# Side-chain swaps in a minibinder against an Aeromicrobium DUF1772 protein

The target was a DUF1772 domain-containing protein from Aeromicrobium sp. PE09-221. Its binding site was largely helical, a surface of small and hydrophobic residues with scattered polar groups and basic borders.

Target sequence: MKENKHMKRSRAASVLTTVTITGLTLGDIRGRGSAPREIDAWLENFHRIDPYASIVGNGVHAAGVALVLREARRAYAARDGRATALFATAAGAFGSSLLITATTNEPLNRKFRRLRPLGSAPRFGVAPTEKAHQELDPLQLRTAWESASRARAALHVAASLAALAGTLRRRPQQTR

The starting minibinder, 78 residues long: SYRDVLDILYSMNKKMLKELFKDLKKDPDDKETKALIDLVKSPLFMIKVMILNEDGDPAPDSMDIDEFFDELDAELSN

Predicted starting complex, target first:
Amino acid sequence: MKENKHMKRSRAASVLTTVTITGLTLGDIRGRGSAPREIDAWLENFHRIDPYASIVGNGVHAAGVALVLREARRAYAARDGRATALFATAAGAFGSSLLITATTNEPLNRKFRRLRPLGSAPRFGVAPTEKAHQELDPLQLRTAWESASRARAALHVAASLAALAGTLRRRPQQTR
Amino acid sequence: SYRDVLDILYSMNKKMLKELFKDLKKDPDDKETKALIDLVKSPLFMIKVMILNEDGDPAPDSMDIDEFFDELDAELSN
């Protein structure tokens, strides 16, 4: 009974968290147009969210990975190979998304932080510079950032579907 | 709209967390429920930030992460 309740709660939490991460990621790539005049609005929005996305967003993602990994381990202990594979697939998709974040989105975030208004306080150790304003093309950086984010969103949709499939899978009753 | 999606996500996550607090109230030493509460809290702050951003509010800078979660815990523990 208590174990079955815990499994039910944990699986619901896994699905909701993966769907929530997907929803947050899709907001990032919603698109506001790509005309040069719109790039300033895009940057302003990026700078408003960046302090929270870089810390809390990573925390949310880590919580999502932890939830689906816990479900994979629970399914493995219960000898449910199909559920194990589904939750492990969700974990792999989130892991791949974190890799894209670390190798592509975060380096680009550092360049956007160098494009903040001159005189702004450093953010995560990165101060704006005149050189960055002269040399970086924010539209090209935005394009790369959004392309990587689309790949991440696809992985998050896959994770959500895998977690949902693992959750909807019926097993032999394990009542107390 | 995306603003409606954020409202739905906030409501669903808050409802899940409220149910976990009810479970913990019935069994305060339930370590699994405590762990789930810790894991499912973080989306609420990020969703709230995104809602404020969609509304055009300047306020995300003024919001203390620890204060947000303390107020949330107090609200949902009742």
């Amino acid at each position: 009974m208590k174990e079955n309740k815990h499994m039910k709660r944990s699986r619901a939490a896994s699905v909701l968290t993966t769907v929530t991460i997907t929803g947050l990621t899709l907001g990032d790539i919603r698109g506001r147009g790509s005309a040069p005049r719109e790039i300033d609005a895009w940057l302003e929005n990026f700078h408003r969210i960046d302090p929270y996305a870089s810390i809390v967003g990573n925390g949310v993602h880590a919580a999502g990975v932890a939830l689906v990994l816990r479900e994979a381990r629970r399914a493995y202990a219960a000898r449910d190979g199909r559920a194990t594979a589904l939750f492990a697939t969700a974990a792999g998709a989130f892991g791949s998304s974190l890799l894209i974040t670390a190798t592509t989105n975060e380096p680009l975030n550092r360049k956007f932080r160098r494009l903040r208004p001159l005189g702004s306080a450093p953010r995560f150790g990165v101060a704006p510079t005149e050189k960055a304003h002269q040399e970086l093309d924010p539209l090209q950086l935005r394009t790369a950032w959004e392309s990587a984010s689309r790949a991440r969103a696809a992985l998050h949709v896959a994770a959500s579907l895998a977690a949902l499939a693992g959750t909807l899978r019926r097993r032999p009753q394990q009542t107390r | 709209s995306y603003r409606d999606v954020l409202d739905i996500l906030y409501s669903m996550n808050k409802k899940m967390l409220k149910e976990l607090f009810k479970d913990l109230k019935k069994d305060p030493d339930d370590k699994e429920t405590k762990a789930l509460i810790d894991l499912v809290k973080s989306p609420l702050f990020m969703i709230k930030v995104m809602i404020l951003n969609e509304d055009g509010d300047p306020a995300p800078d003024s919001m203390d992460i620890d204060e947000f979660f303390d107020e949330l815990d107090a609200e949902l523990s009742n």

The binder's first two helices supplied most of the interface, while its third reached target Tyr52. Each variant was made from the best design so far, called the reference. All structures and binding effects here are computed estimates that await experimental confirmation.

## Leu20Trp + Glu54Trp

With Leu20Trp + Glu54Trp, predicted binding was much weaker than for the starting design. In helix 1, Trp20 kept leucine's contact with target Arg9 and added Ala13. In helix 2, Trp54 lay against target Arg30 but could not replace the glutamate's salt bridge. Either the lost charge or the added bulk may have been responsible.

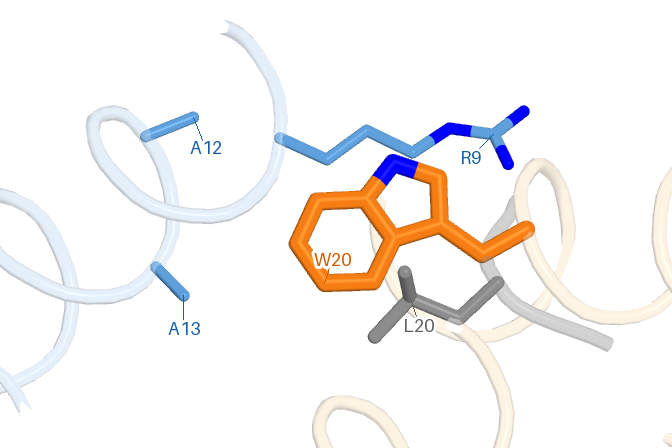
Leu20Trp is shown with the old side chain gray, the new one orange, and target Arg9, Ala12 and Ala13 blue. The close-ups each come from a single predicted structure, whose polar contacts are dashed; the description keeps to bonds found in a majority of the models.

## Met16Phe + Pro60Val

Met16Phe + Pro60Val left predicted binding about the same. In helix 1, Phe16 extended methionine's footprint on target Ala12 and Leu16 to Arg9 and Ala13. In helix 3, Val60 kept the backbone hydrogen bond to target Tyr52 but shifted its packing from that ring to Arg48. The broader contact brought no clear benefit, and the start remained the reference.

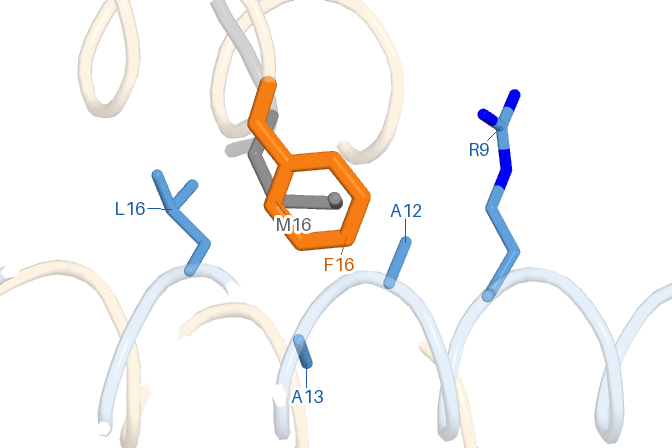
Met16Phe is shown beside target Arg9, Ala12, Ala13 and Leu16.

## Asn13Ser

The single swap Asn13Ser was computed to be highly unfavorable. From helix 1, Asn13 had touched target Leu16 and hydrogen-bonded to Thr20. The variant could not be placed reliably on the target, perhaps because serine was too short to maintain that bond.

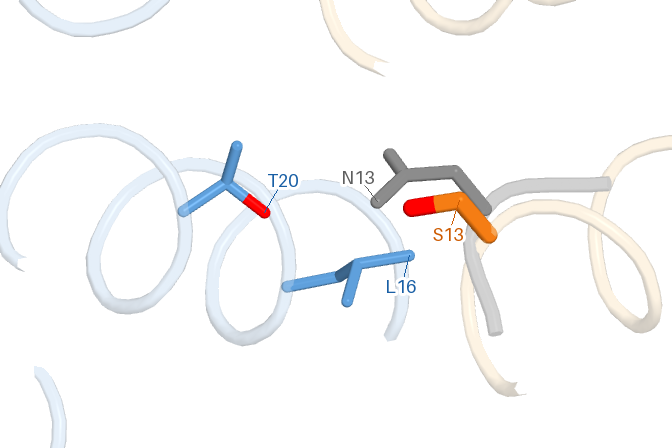
Asn13Ser appears with target Leu16 and Thr20.

## Tyr2Gln + Pro58Glu

Tyr2Gln + Pro58Glu underperformed badly in silico. At the start of helix 1, Tyr2 had hydrogen-bonded to the backbone of target Gly23 and rested against Gly27 and Arg30; glutamine kept only the Arg30 contact. Glycines leave room for a ring to lie close to a helix, which probably suited tyrosine. Binder position 58 made no lasting target contact in either form, though removing its proline could have affected helix 3.

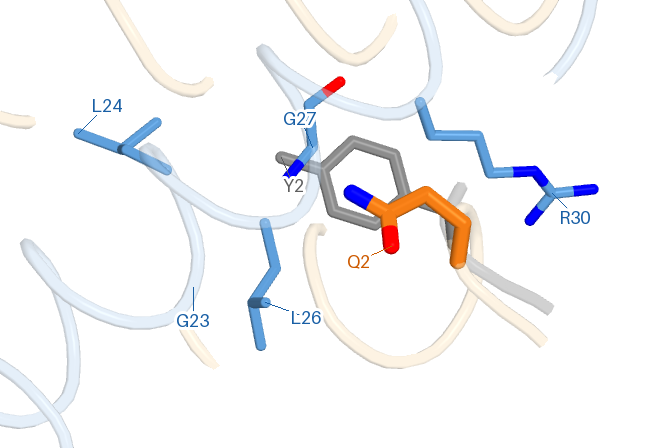
Tyr2Gln is drawn with target Gly23, Leu24, Leu26, Gly27 and Arg30.

## Glu32Tyr

Glu32Tyr was expected to hurt binding severely. This helix 2 glutamate had lain against target His6 and formed salt bridges with Arg70 and Arg74. No dependable binding pose emerged with tyrosine, suggesting that this basic patch needed an acidic partner.

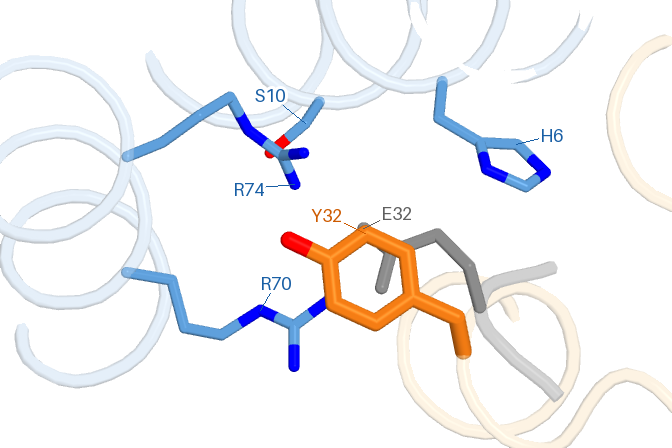
Glu32Tyr is overlaid on the reference pose, with target His6, Ser10, Arg70 and Arg74.

## Leu9Met + Leu39Met

Predicted binding was weaker with Leu9Met + Leu39Met. Met9 in helix 1 kept target Thr20 and added Gly23, while Met39 in helix 2 kept target Ala63, Leu67 and Arg70 and added Ala66. These contacts did not explain the decline, although flexible methionines generally cost more to immobilize than leucines.

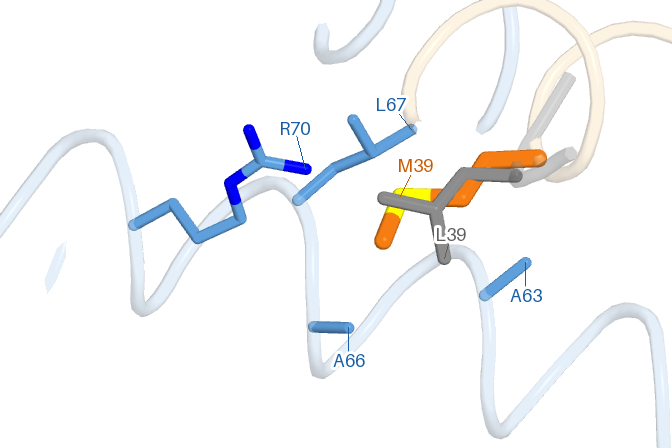
Leu39Met is shown near target Ala63, Ala66, Leu67 and Arg70.

## Tyr2Phe + Met46Leu

The Tyr2Phe + Met46Leu variant underperformed the reference in silico. Phe2 covered target Leu26, Gly27 and Arg30 but lacked the hydroxyl to bond to Gly23. In helix 2, Leu46 retained methionine's contacts with target Leu24, Tyr52 and Val56 but lost Ala53. Both conservative swaps gave something up, and either could have mattered.

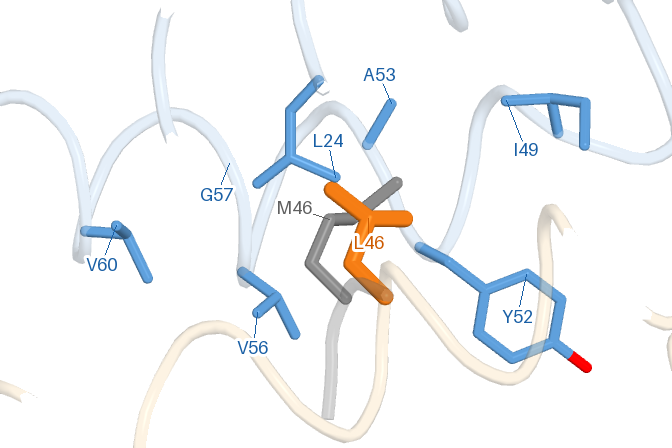
Met46Leu appears among target Leu24, Ile49, Tyr52, Ala53, Val56, Gly57 and Val60.

## Leu20Phe

Leu20Phe made predicted binding far weaker. Leucine had leaned on target Arg9, whereas phenylalanine found no stable partner. The binder shifted, losing the bond from its Tyr2 to target Gly23 and the salt bridges from its Asp23 and Asp27 to target Lys5 and Lys2. Together with the earlier tryptophan, this suggested that an aromatic ring fitted poorly here.

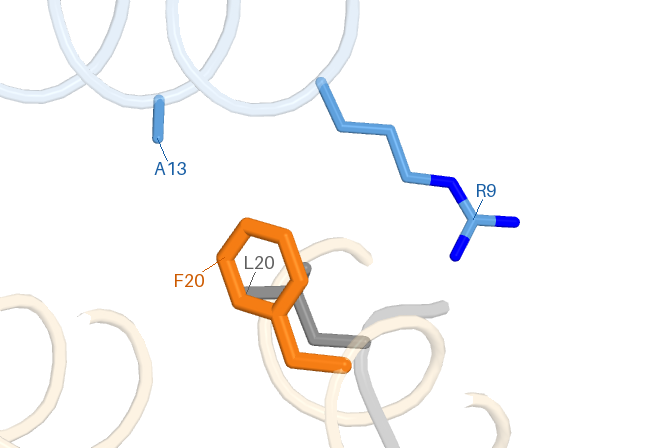
Leu20Phe is drawn beside target Arg9 and Ala13.

## Met16Glu + Pro58Ile

Met16Glu + Pro58Ile was computed to be strongly unfavorable, and the model of the complex was too uncertain to interpret. Putting a carboxylate where methionine had covered target Ala12 and Leu16 would plausibly carry a desolvation cost. Binder Pro58 had no persistent target contact, but its replacement may also have contributed.

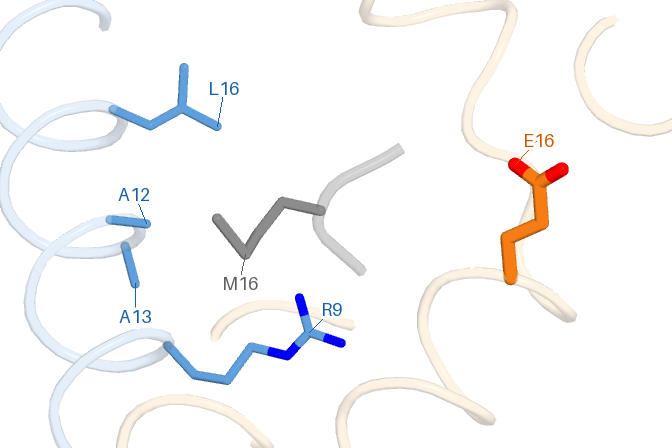
Met16Glu is superimposed on the reference pose, with target Arg9, Ala12, Ala13 and Leu16.

## Ile47Trp + Pro60Phe

Combining Ile47Trp + Pro60Phe was expected to hurt greatly. Ile47 in helix 2 had sat against target Thr20, and binder Pro60 against target Tyr52. The larger rings may have crowded the interface, but there was no trustworthy pose in which to check.

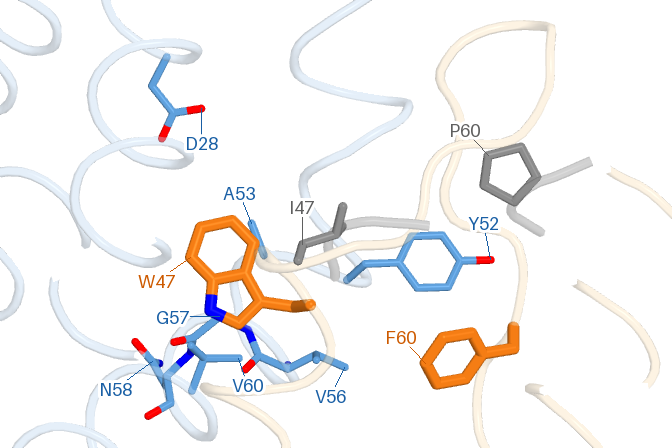
Ile47Trp + Pro60Phe is laid onto the reference pose, with target residues including Asp28, Tyr52, Ala53 and Val56.

## Met50Tyr + Asn53Val

Met50Tyr + Asn53Val, both in helix 2, outperformed the start in silico and became the reference. Tyr50 preserved methionine's packing against target Leu24 and Ile49 and added a hydrogen bond to Asp28. Val53 stayed on target Ile49 and exchanged asparagine's hydrogen bonds to Asn45 and Arg48 for packing against them. A ring tipped with a hydroxyl seemed well matched to a greasy patch beside an acid, although neither swap was tested alone.

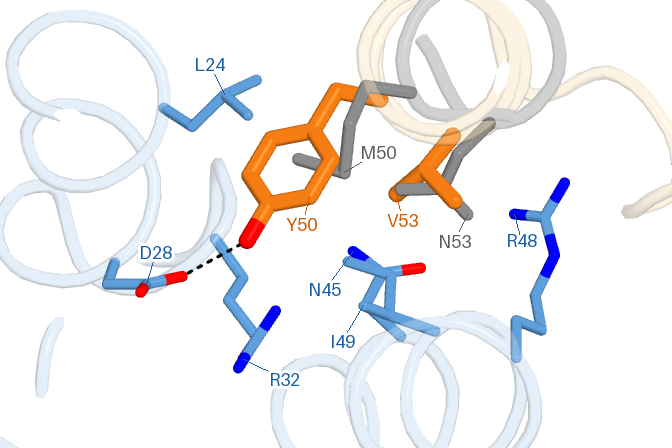
Met50Tyr + Asn53Val is shown with target Leu24, Asp28, Arg32, Asn45, Arg48 and Ile49.

## Met12Arg + Leu39Tyr

Against the new reference, Met12Arg + Leu39Tyr gave much weaker predicted binding. Met12 in helix 1 had rested on target Leu16, which arginine only grazed. Tyr39 added target Ala66 and Arg70 to leucine's Ala63 and Leu67. Trading a hydrophobic contact for a positive charge near a basic target was a plausible cost, as was the tyrosine's bulk.

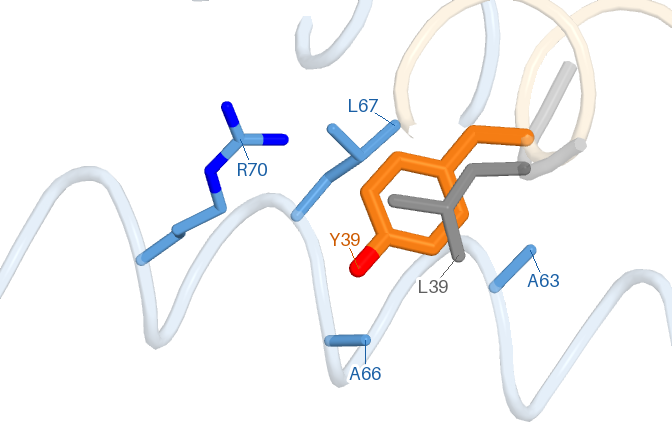
Leu39Tyr appears beside target Ala63, Ala66, Leu67 and Arg70.

## Met16Phe + Pro60Val, with Tyr50 and Val53 present

On this background, Met16Phe + Pro60Val was computed to be favorable and was carried forward. Phe16 again spread across target Arg9, Ala12, Ala13 and Leu16, where the alanines presumably left room for a ring. Val60 again packed against target Arg48, which gained a salt bridge to binder Asp61. These contacts resembled those of the earlier, neutral attempt and did not explain the difference; the pair's value apparently depended on the rest of the binder.

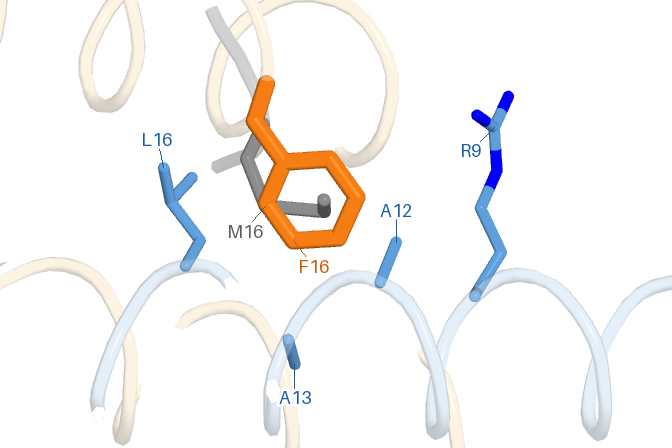
Met16Phe is drawn against target Arg9, Ala12, Ala13 and Leu16.

## Tyr2Leu + Asp61Glu

Tyr2Leu + Asp61Glu underperformed in silico by a wide margin. Leu2 still touched target Gly27 and Arg30 but lost the hydrogen bond to Gly23, as had every replacement for this tyrosine. In helix 3, Glu61 kept the salt bridge to target Arg48, though neither it nor binder Val60 packed against that arginine any longer.

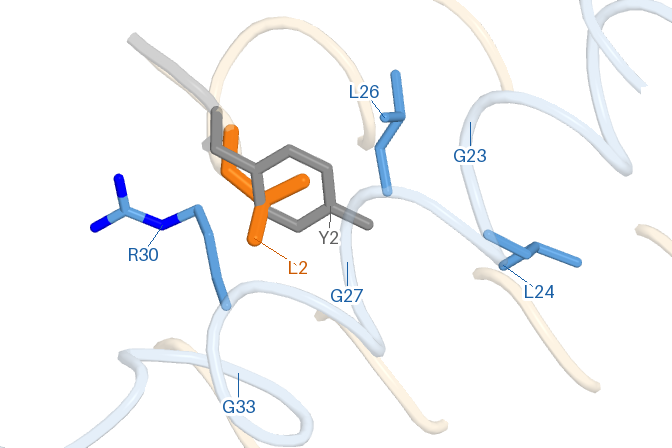
Tyr2Leu is shown with target Gly23, Leu24, Leu26, Gly27, Arg30 and Gly33.

## Glu54Asp + Met63Asn

Glu54Asp + Met63Asn was expected to hurt. Asp54 kept the negative charge but lost the salt bridge to target Arg30, probably for lack of reach. In the loop after helix 3, Asn63 gave up methionine's packing and backbone hydrogen bond with target Tyr52. The two losses could not be separated.

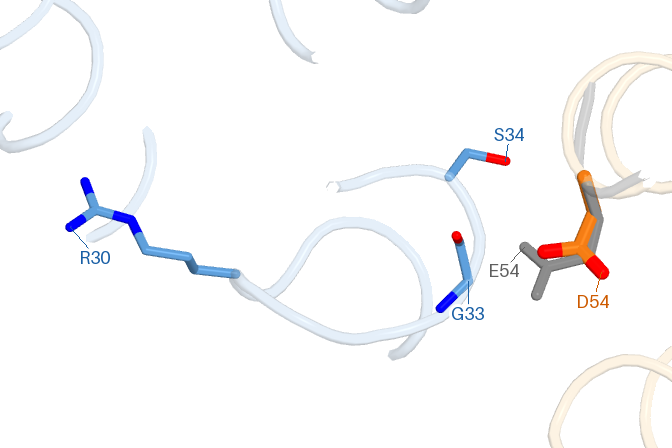
Glu54Asp appears near target Arg30, Gly33 and Ser34.

## Phe16Leu + Leu39Phe

Phe16Leu + Leu39Phe was computed to be roughly neutral, so the reference stood. The binder's new Leu16 held target Ala12, Ala13 and Leu16 but released Arg9, while Phe39 added target Ala63 to Leu67. The swaps may each have been tolerated, or their effects may have cancelled.

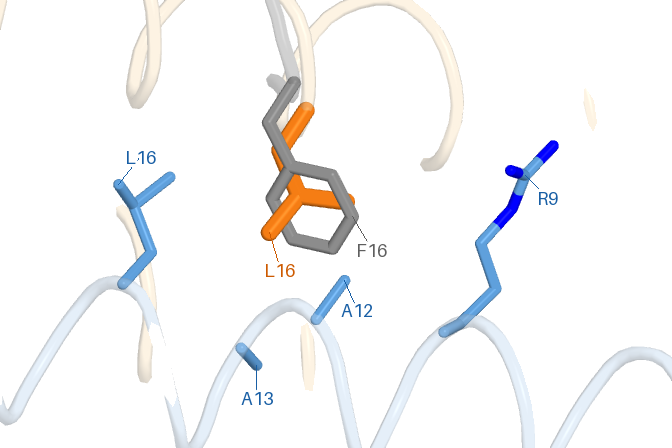
Phe16Leu is drawn with target Arg9, Ala12, Ala13 and Leu16.

## Pro43Gln

With Pro43Gln, predicted binding was stronger, and the swap was kept. This helix 2 proline had touched only target Val60. Glutamine retained that contact, reached target Thr17 and Thr20, and hydrogen-bonded to Thr17. The gain probably came from giving that hydroxyl a partner, though removing a proline from the helix may also have helped.

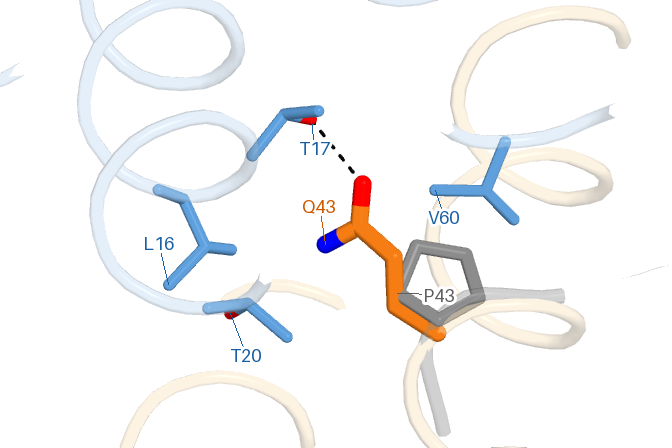
Pro43Gln is shown among target Leu16, Thr17, Thr20 and Val60.

## The combined swaps and what the target favored

The best design carried Met16Phe + Pro43Gln + Met50Tyr + Asn53Val + Pro60Val. It far outperformed the start in silico, and its interface was modelled with confidence.

Final sequence: SYRDVLDILYSMNKKFLKELFKDLKKDPDDKETKALIDLVKSQLFMIKVYILVEDGDPAVDSMDIDEFFDELDAELSN

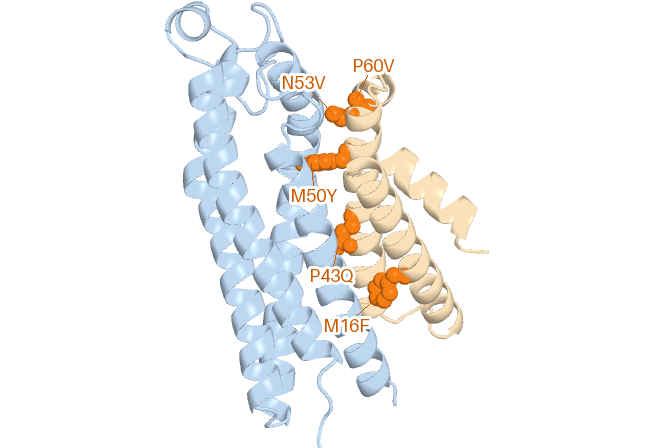
The final complex has the target in pale blue and the binder in pale orange, with side chains that differ from the start as orange spheres.

The predictions favored a hydrophobic binder face, built from Leu9, Met12, Phe16, Leu39, Met46 and Ile47, with polar side chains long enough to reach specific partners. These were Tyr2 for the backbone of target Gly23 and Gly27, Asn13 for target Thr20, Gln43 for target Thr17, and Tyr50 for target Asp28 and Arg32. Tyr50 was favored together with Val53, and Phe16 with Val60 only once that first pair was present. Around the edge, the models preferred acids facing the target's arginines: binder Glu32 at Arg70, Glu54 at Arg30 and Asp61 at Arg48.

The clearest predicted liabilities in the binder were an aromatic ring at position 20, serine at 13 and tyrosine in place of Glu32. Paired swaps argued more tentatively against replacing Tyr2 or Glu54, placing charge at 12 or 16, and putting large rings at 47 and 60. Simply touching more of the target did not reliably strengthen predicted binding.